Editing a minibinder against a heme NO-binding protein

The target, a heme NO-binding protein from Phycisphaerae, or possibly one domain of it: MYGMVNQAIEAMVTEKFGAPQWELIKARAGVEDPAFVMMKQYPDAVTYALATAVAEHMNMPIADVLHAFGVYWIEFAGKGPWGKLMKASGSNTYELLGALDAMHTRIAVSFPALEPPSFRVEPRDGGLLLEYRSHRPGLAPFVLGLVQGVGNMYGEHLDIKQIAAKDAGAPCDAFMVRTRPANTSE

The starting binder, 63 residues long: MEEIFAELERLMLLFLMILAQFAESQYDKLKEDGFTEEELEEILKEAKEAKKMYEDAEKEAQQ

Structure prediction before any mutation:
């Protein structure tokens, strides 16, 4: 696993819980590395041990860890050039997700040897139907976290309902996504 | 758990590649919209790195 994933786990824990908690989590995971290098490969077991230690230390199901990680990664990206680029791609959650779907299609045509996970979005009932297809079950919480992070970036409240689950025998995970301004009745 | 994080890595890299393809295709327009050449070149450099990491991660997941 590339150190990019381990760096993102460190950054999330440090920002949300503080550096002392990160040191406790590393100790729980048996990780001795003082820092992770983005482009360096590490044993997959290191990432697995870190994620498990976060879940155990914070008393969270792994699905909640994945969701929080998805939210954080989009919010973190939103502060730099990648966030500026996302906002240039769309002015709200609906527009960005639609633009990502169109650009994902171009990647599949340009690099047919890559078999990437697929996203499809289409207008439905005044919101978006989002379909996520992958070879592996269990990543839906991370995808939902990414979408929630996009909503946070635009200051929009998201109402997201899963309407199909691959784990329940559906051909893909599917979600209804609706938005409203975040400054309403809260 | 191990398969979930391998897929997560590929998704993170795919997301970067998608956005970088947008930046490449719209390069001159993004400069007109206030991106610096340095910002755009940094995005494209990171995307080239992400593409290689994605290809390596994809091969590993298939084995």
């Amino acid at each position: 696993m590339y150190g990019m994933v381990n760096q993102a786990i460190e950054a999330m824990v440090t920002e949300k819980f503080g550096a002392p908690q990160w040191e406790l989590i590393k100790a729980r995971a048996g990780v001795e590395d003082p820092a992770f290098v983005m482009m360096k490969q590490y044993p997959d077991a290191v990432t697995y041990a870190l994620a498990t230690a976060v879940a155990e230390h914070m008393n969270m199901p792994i699905a909640d860890v994945l969701h929080a990680f998805g939210v954080y990664w989009i919010e973190f990206a939103g502060k730099g050039p990648w966030g500026k680029l996302m906002k240039a791609s769309g002015s709200n959650t609906y527009e960005l997700l639609g633009a990502l779907d169109a650009m994902h299609t171009r990647i599949a045509v340009s690099f047919p040897a890559l078999e990437p996970p697929s996203f499809r979005v289409e207008p439905r009932d005044g919101g978006l139907l989002l379909e996520y297809r992958s070879h592996r079950p269990g990543l839906a919480p991370f995808v939902l976290g990414l979408v929630q992070g996009v909503g946070n970036m635009y200051g929009e409240h998201l109402d997201i309902k899963q309407i199909a689950a691959k784990d329940a025998g559906a051909p893909c995970d599917a979600f209804m996504v609706r938005t409203r301004p975040a400054n309403t009745s809260e | 758990m191990e398969e979930i994080f391998a897929e997560l890595e590929r998704l993170m890299l795919l997301f970067l590649m998608i956005l970088a393809q947008f930046a490449e295709s719209q390069y001159d327009k993004l400069k007109e919209d206030g991106f610096t050449e340095e910002e755009l070149e940094e995005i494209l450099k990171e995307a080239k790195e992400a593409k290689k990491m994605y290809e390596d991660a994809e091969k590993e997941a298939q084995q």

The site is largely hydrophobic and helical. The binder's first helix runs past target M4, V5, F69, W73, W82, L100 and F142, and its second helix reaches target Y2, M39, P81 and W82. Charged target residues include D44, K84 and R136.

All structures and outcomes here come from a structure prediction model, and none has been tested by experiment. Each mutant is compared with the reference, the best design so far, which at first is the starting binder. Edits always name binder residues.

Q: Binder E3, in the loop before the first helix, rests against target R136. What does E3→S do?

A: The predicted effect is large and positive, and this mutant becomes the reference. S3 stays against R136 and adds a backbone hydrogen bond to it, while binder M17 gains contact with target F111. A small, neutral side chain may let the start of the chain settle more easily.

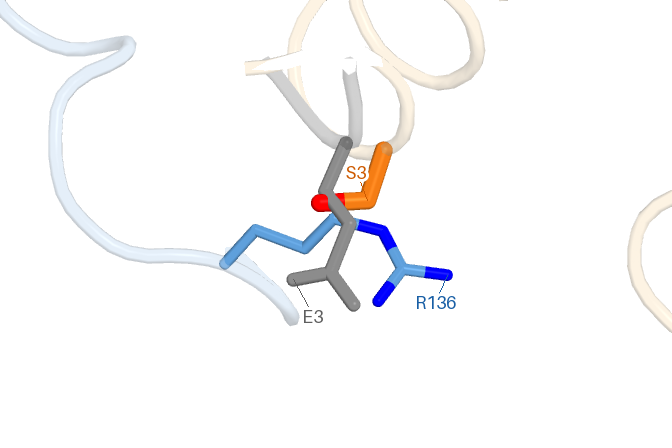
E3→S beside target R136, with the old side chain in gray, the new one in orange and target residues in blue. Dashes in these pictures mark polar contacts in a single prediction; only those that persist from model to model count as bonds in the text.

Q: Binder E9, in the first helix, touches target M1 and V5 and hydrogen bonds to the backbone of target Y2. How does E9→A fare?

A: The modelled interaction gets weaker, so the reference stays. A9 retains only the contact with M1. A methyl group cannot make the hydrogen bond or reach as far, which probably accounts for the loss.

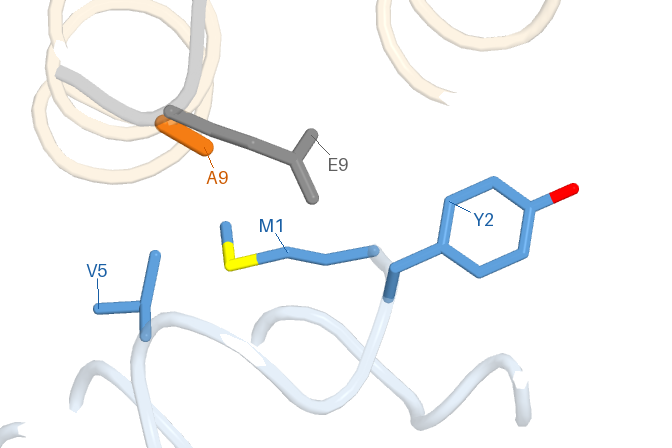
E9→A with target M1, Y2 and V5.

Q: Binder A20, in the first helix, sits against target W82. What follows from A20→F?

A: This mutant is expected to be a much weaker binder and is dropped. F20 only grazes W82, and neighboring binder L19 loses target L100. The space that holds a methyl group seems too tight for a ring.

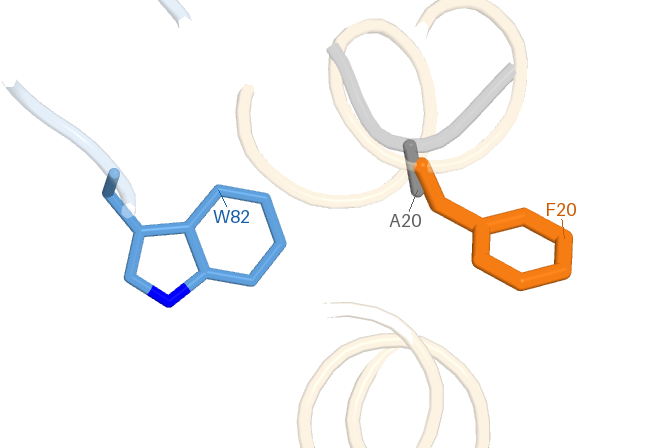
A20→F next to target W82.

Q: Binder I18, in the first helix, contacts target L100, M103, H104 and I107. What happens with I18→R?

A: The modelled interaction gets stronger, and the edit joins E3→S in the reference. R18 keeps all those contacts and adds a hydrogen bond to H104. Arginine's long carbon stem can likely stand in for isoleucine while its tip finds a polar partner.

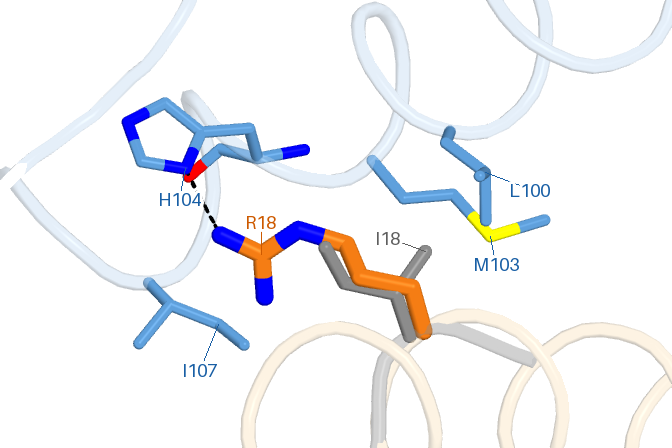
I18→R among target L100, M103, H104 and I107.

Q: Binder L19, in the first helix, meets target W82, M86 and L100, and F35, in the loop between the helices, meets target K84, L85 and A88. What about L19→V with F35→P?

A: The predicted effect is strongly negative, and neither edit is kept. The model cannot place the binder reliably, so there are no new contacts to read. Valine shortens a hydrophobic side chain, and proline removes a ring and constrains the loop. Either or both could be responsible.

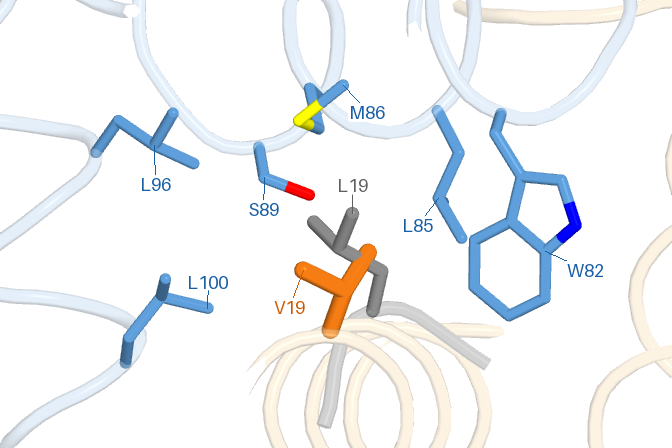
L19→V with target W82, L85, M86 and L100.

Q: Binder E9 touches target M1 and V5 and bonds to the Y2 backbone, while binder F35 covers target K84, L85 and A88. How does E9→Y with F35→Y compare?

A: Predicted binding is about the same, and the reference stands. Y9 preserves the glutamate's contacts, hydrogen bond included, whereas Y35 only brushes target K87 and A88. Position 9 may care more about reach and hydrogen bonding than charge, though one edit could be masking the other.

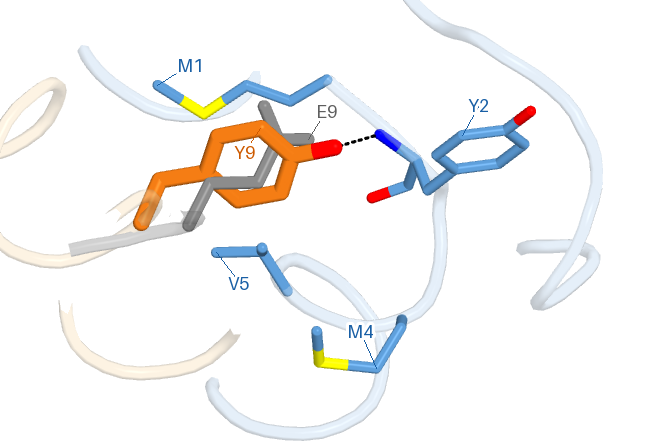
E9→Y with target M1, Y2, M4 and V5.

Q: Binder A23, in the first helix, lies against target L85. What is the effect of A23→P?

A: A far weaker binder is expected, and the edit is discarded. No dependable arrangement of the complex emerges. Proline lacks the backbone NH that a helix needs, so it probably distorts the helix carrying most of the interface.

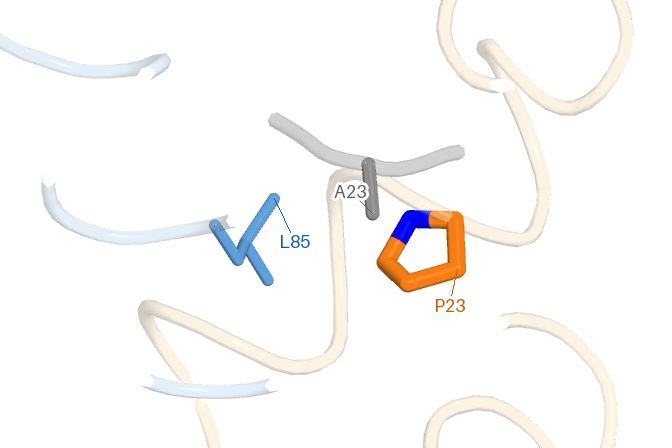
A23→P beside target L85.

Q: In the current reference, binder S3 makes light contact with target D44 and R136. What does S3→E do, restoring the original residue with R18 now present?

A: The modelled interaction gets much weaker, so serine stays. E3 forms a salt bridge with R136, but binder I4, M12 and L14 lose target L139, F69 and P116, respectively. Glutamate may shift the helix, or sit poorly near the acidic D44. With either residue at position 18, the predictions prefer serine here.

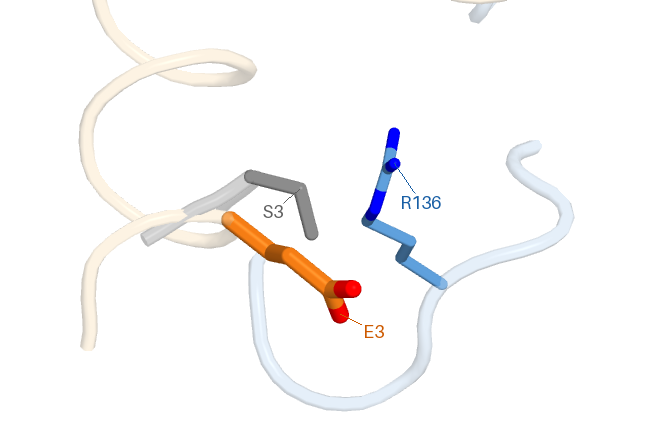
S3→E beside target R136.

Q: Binder L8, in the first helix, nestles among target V5, F69, L139 and F142, while E60, in the second, has no consistent partner. What comes of L8→Y with E60→Y?

A: The predicted effect is negative and large, and the reference is unchanged. The binder's position on the target becomes uncertain. A bulky ring with a hydroxyl plausibly fits badly in the hydrophobic pocket around position 8, but a contribution from Y60 cannot be excluded.

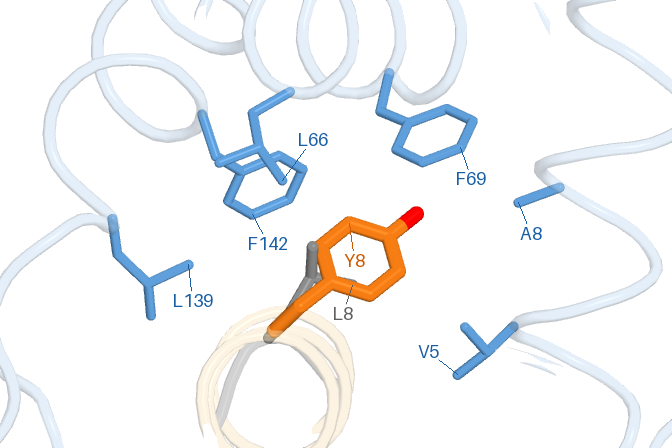
L8→Y among target V5, L66, F69, L139 and F142.

Q: Binder E42, in the second helix, just skims target P81. How does E42→P turn out?

A: The mutant is expected to bind much more weakly and is set aside. P42 has no lasting contact with the target, and far along the chain, binder F5, L14 and R18 lose target L66, P116 and I107, respectively. Since E42 touches so little, the likelier cause is proline disturbing the helix and thus the binder's overall fit.

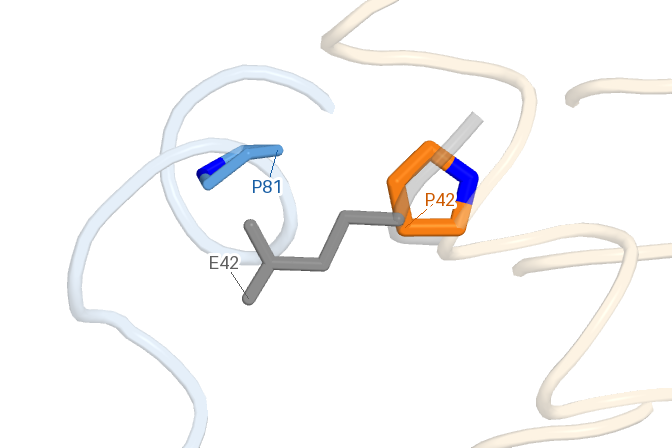
E42→P near target P81.

Q: Binder M53, in the second helix, lies against target Y2 and M39. What does M53→F bring?

A: The modelled interaction gets weaker, and methionine is retained. F53 keeps Y2 but loses M39. Binder E9 and L13 gain contact with Y2, while binder F5, M12 and L14 each give up a partner. A flexible methionine may bridge this surface better than a rigid ring.

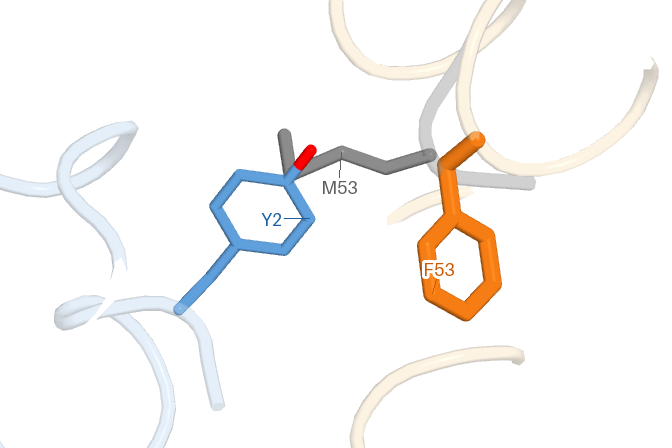
M53→F beside target Y2, with the old binder laid onto the new pose.

Q: Binder A6, in the first helix, is in faint contact with target M1 and D44. What happens with A6→E?

A: The predicted effect is sharply negative, so the edit is not kept. E6 puts a negative charge close to D44, and repulsion is the likely problem. Binder D56 also loses its hydrogen bond to target Y2, and binder E46 no longer rests on target W82.

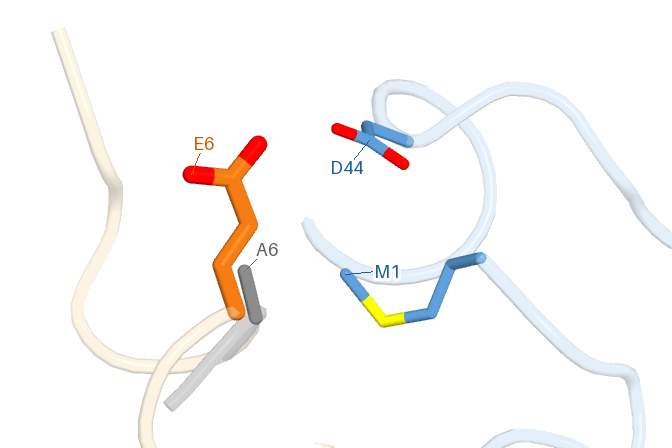
A6→E with target M1 and D44.

Q: Binder Q21, in the first helix, touches target M103, and E49, in the second, touches target M39. What about Q21→N with E49→Q?

A: The modelled interaction is essentially unchanged, and the reference remains. N21 and Q49 keep the same partners. Both edits exchange similar polar side chains, and together they suggest that neither the length at 21 nor the charge at 49 is critical.

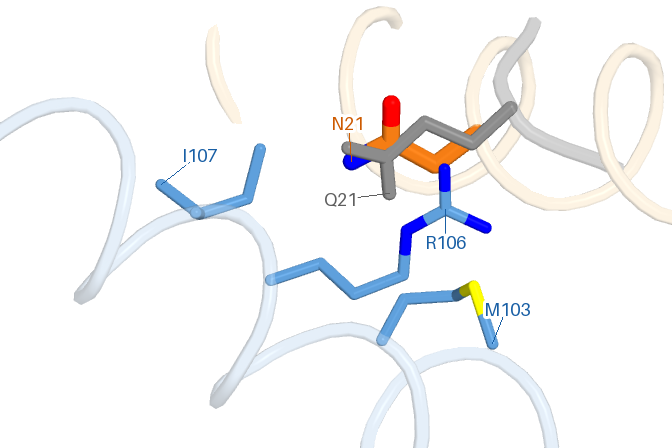
Q21→N near target M103, R106 and I107.

Q: Binder E9 still touches target M1 and V5 and hydrogen bonds to the Y2 backbone. What does E9→I do?

A: This mutant is expected to be a much weaker binder, so glutamate stays. I9 contacts only V5, and binder L8 and M12 lose target V5 and M4, respectively. Like alanine, and unlike glutamate or tyrosine, isoleucine cannot supply the hydrogen bond. Its branching near the backbone may explain the additional cost.

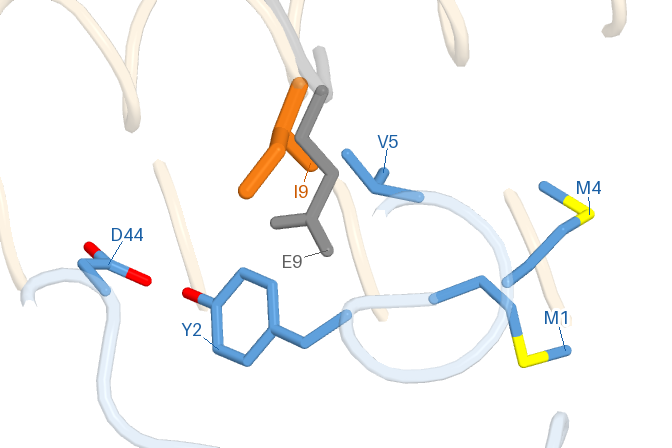
E9→I with target M1, Y2, M4, V5 and D44.

Q: Binder L16, in the first helix, contacts target W73 and W82. How does L16→F fare?

A: The modelled interaction gets far weaker, and the edit is dropped. F16 touches both tryptophans, while binder E46 stops resting on W82. The contacts do not really explain so large a change, though the ring may crowd the space.

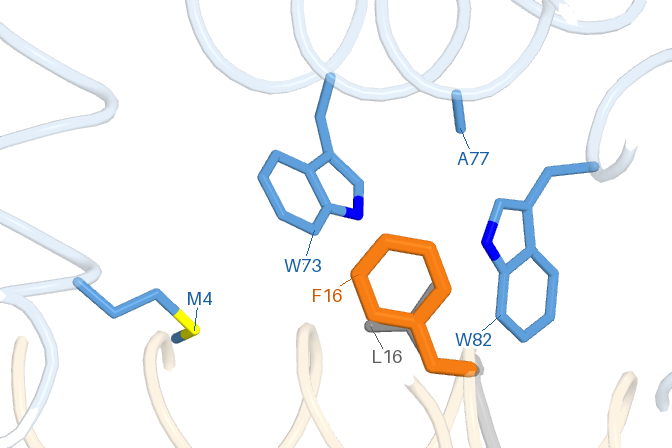
L16→F with target M4, W73, A77 and W82.

Q: In the reference, binder E7 of the first helix touches target P117 and L139 and hydrogen bonds to target Y132. What follows from E7→K?

A: The predicted effect is large and negative, leaving the reference as it is. K7 keeps L139, loses P117 and the hydrogen bond, and lies against target R136. Binder R10 also ends up near R136. Trading a hydrogen bond acceptor for a positive charge beside an arginine is the probable cause.

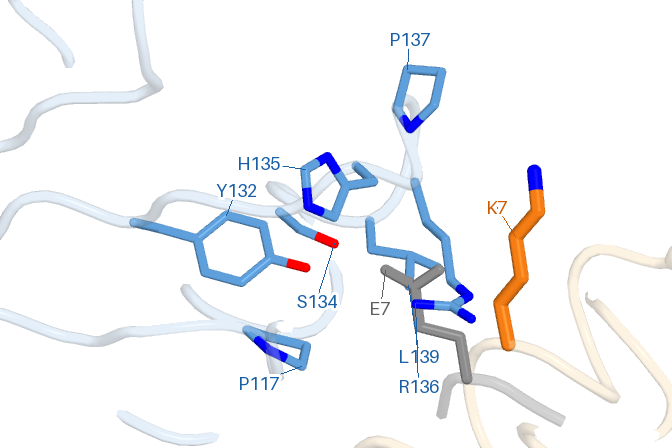
E7→K with target P117, Y132, S134, R136 and L139.

Q: Binder F15, in the first helix, contacts target W73, I74, M86 and L100, while binder E60 has no regular partner. What comes of F15→I with E60→Q?

A: A stronger binder is expected, and both edits enter the reference. I15 touches only W73, and Q60 lightly meets target M1 and Q41. Binder S3 gains target Y48, and binder M53 gains target M4. The smaller side chain may let the helix seat better, or removing a negative charge may help. Neither edit is tested alone, so the credit cannot be assigned.

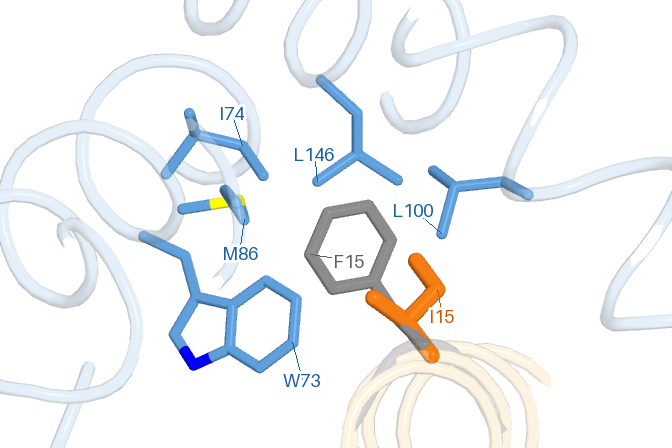
F15→I with target W73, I74, M86, L100 and L146.

Q: Binder L8 sits among target V5, F69, L139 and F142. What is the effect of L8→I?

A: The predicted effect is about neutral, and the reference keeps leucine. I8 loses V5 but holds F69, L139 and F142. The pocket appears to accept either shape of an aliphatic side chain this size.

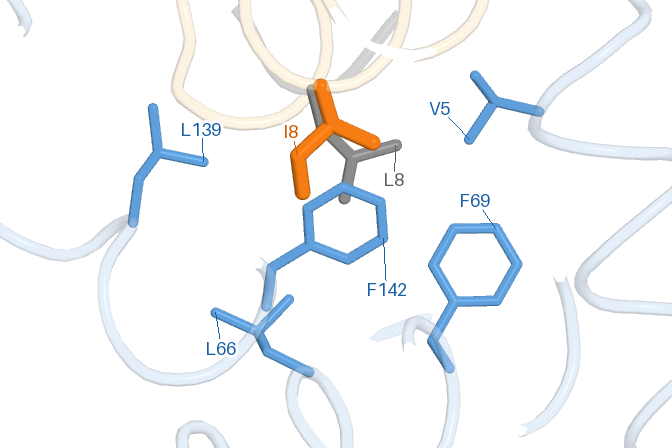
L8→I among target V5, L66, F69, L139 and F142.

The best design overall carries E3→S, F15→I, I18→R and E60→Q. It is expected to be a much stronger binder than the start, and its interface is modelled with confidence.

Final binder: MESIFAELERLMLLILMRLAQFAESQYDKLKEDGFTEEELEEILKEAKEAKKMYEDAEKQAQQ

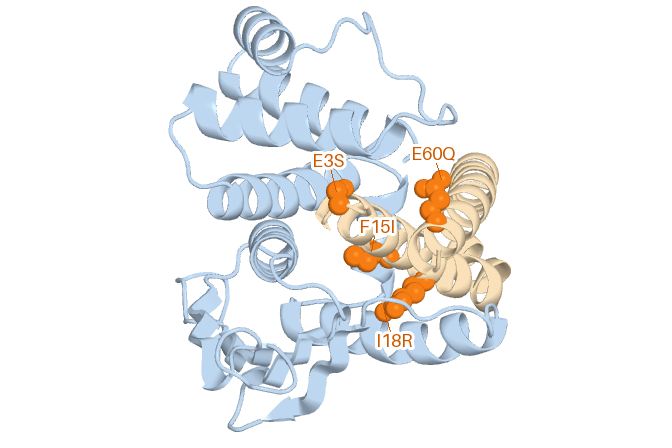
The final complex, with the target in pale blue, the binder in pale orange and the side chains that differ from the start as orange spheres.

For this target, the predictions favor an unbroken first helix with a hydrophobic face of well-matched size. That means leucine or isoleucine at binder position 8 against target F69, L139 and F142, leucine at 16 against target W73 and W82, and alanine at 20. Isoleucine at 15 does well, at least alongside Q60, and flexible methionine is preferred at 53. Binder F5, L11, M12, L19, F22, F35 and I43 also carry the modelled interface, though none is tested individually.

The predictions also favor particular polar side chains around that face: serine at binder position 3, glutamate at 7 to hydrogen bond with target Y132 or S134, a residue at 9 that can bond to the target Y2 backbone, and arginine at 18 for target H104. They argue against proline in either helix, phenylalanine at 16, 20 or 53, glutamate at 3 or 6 near target D44, and lysine at 7 beside target R136.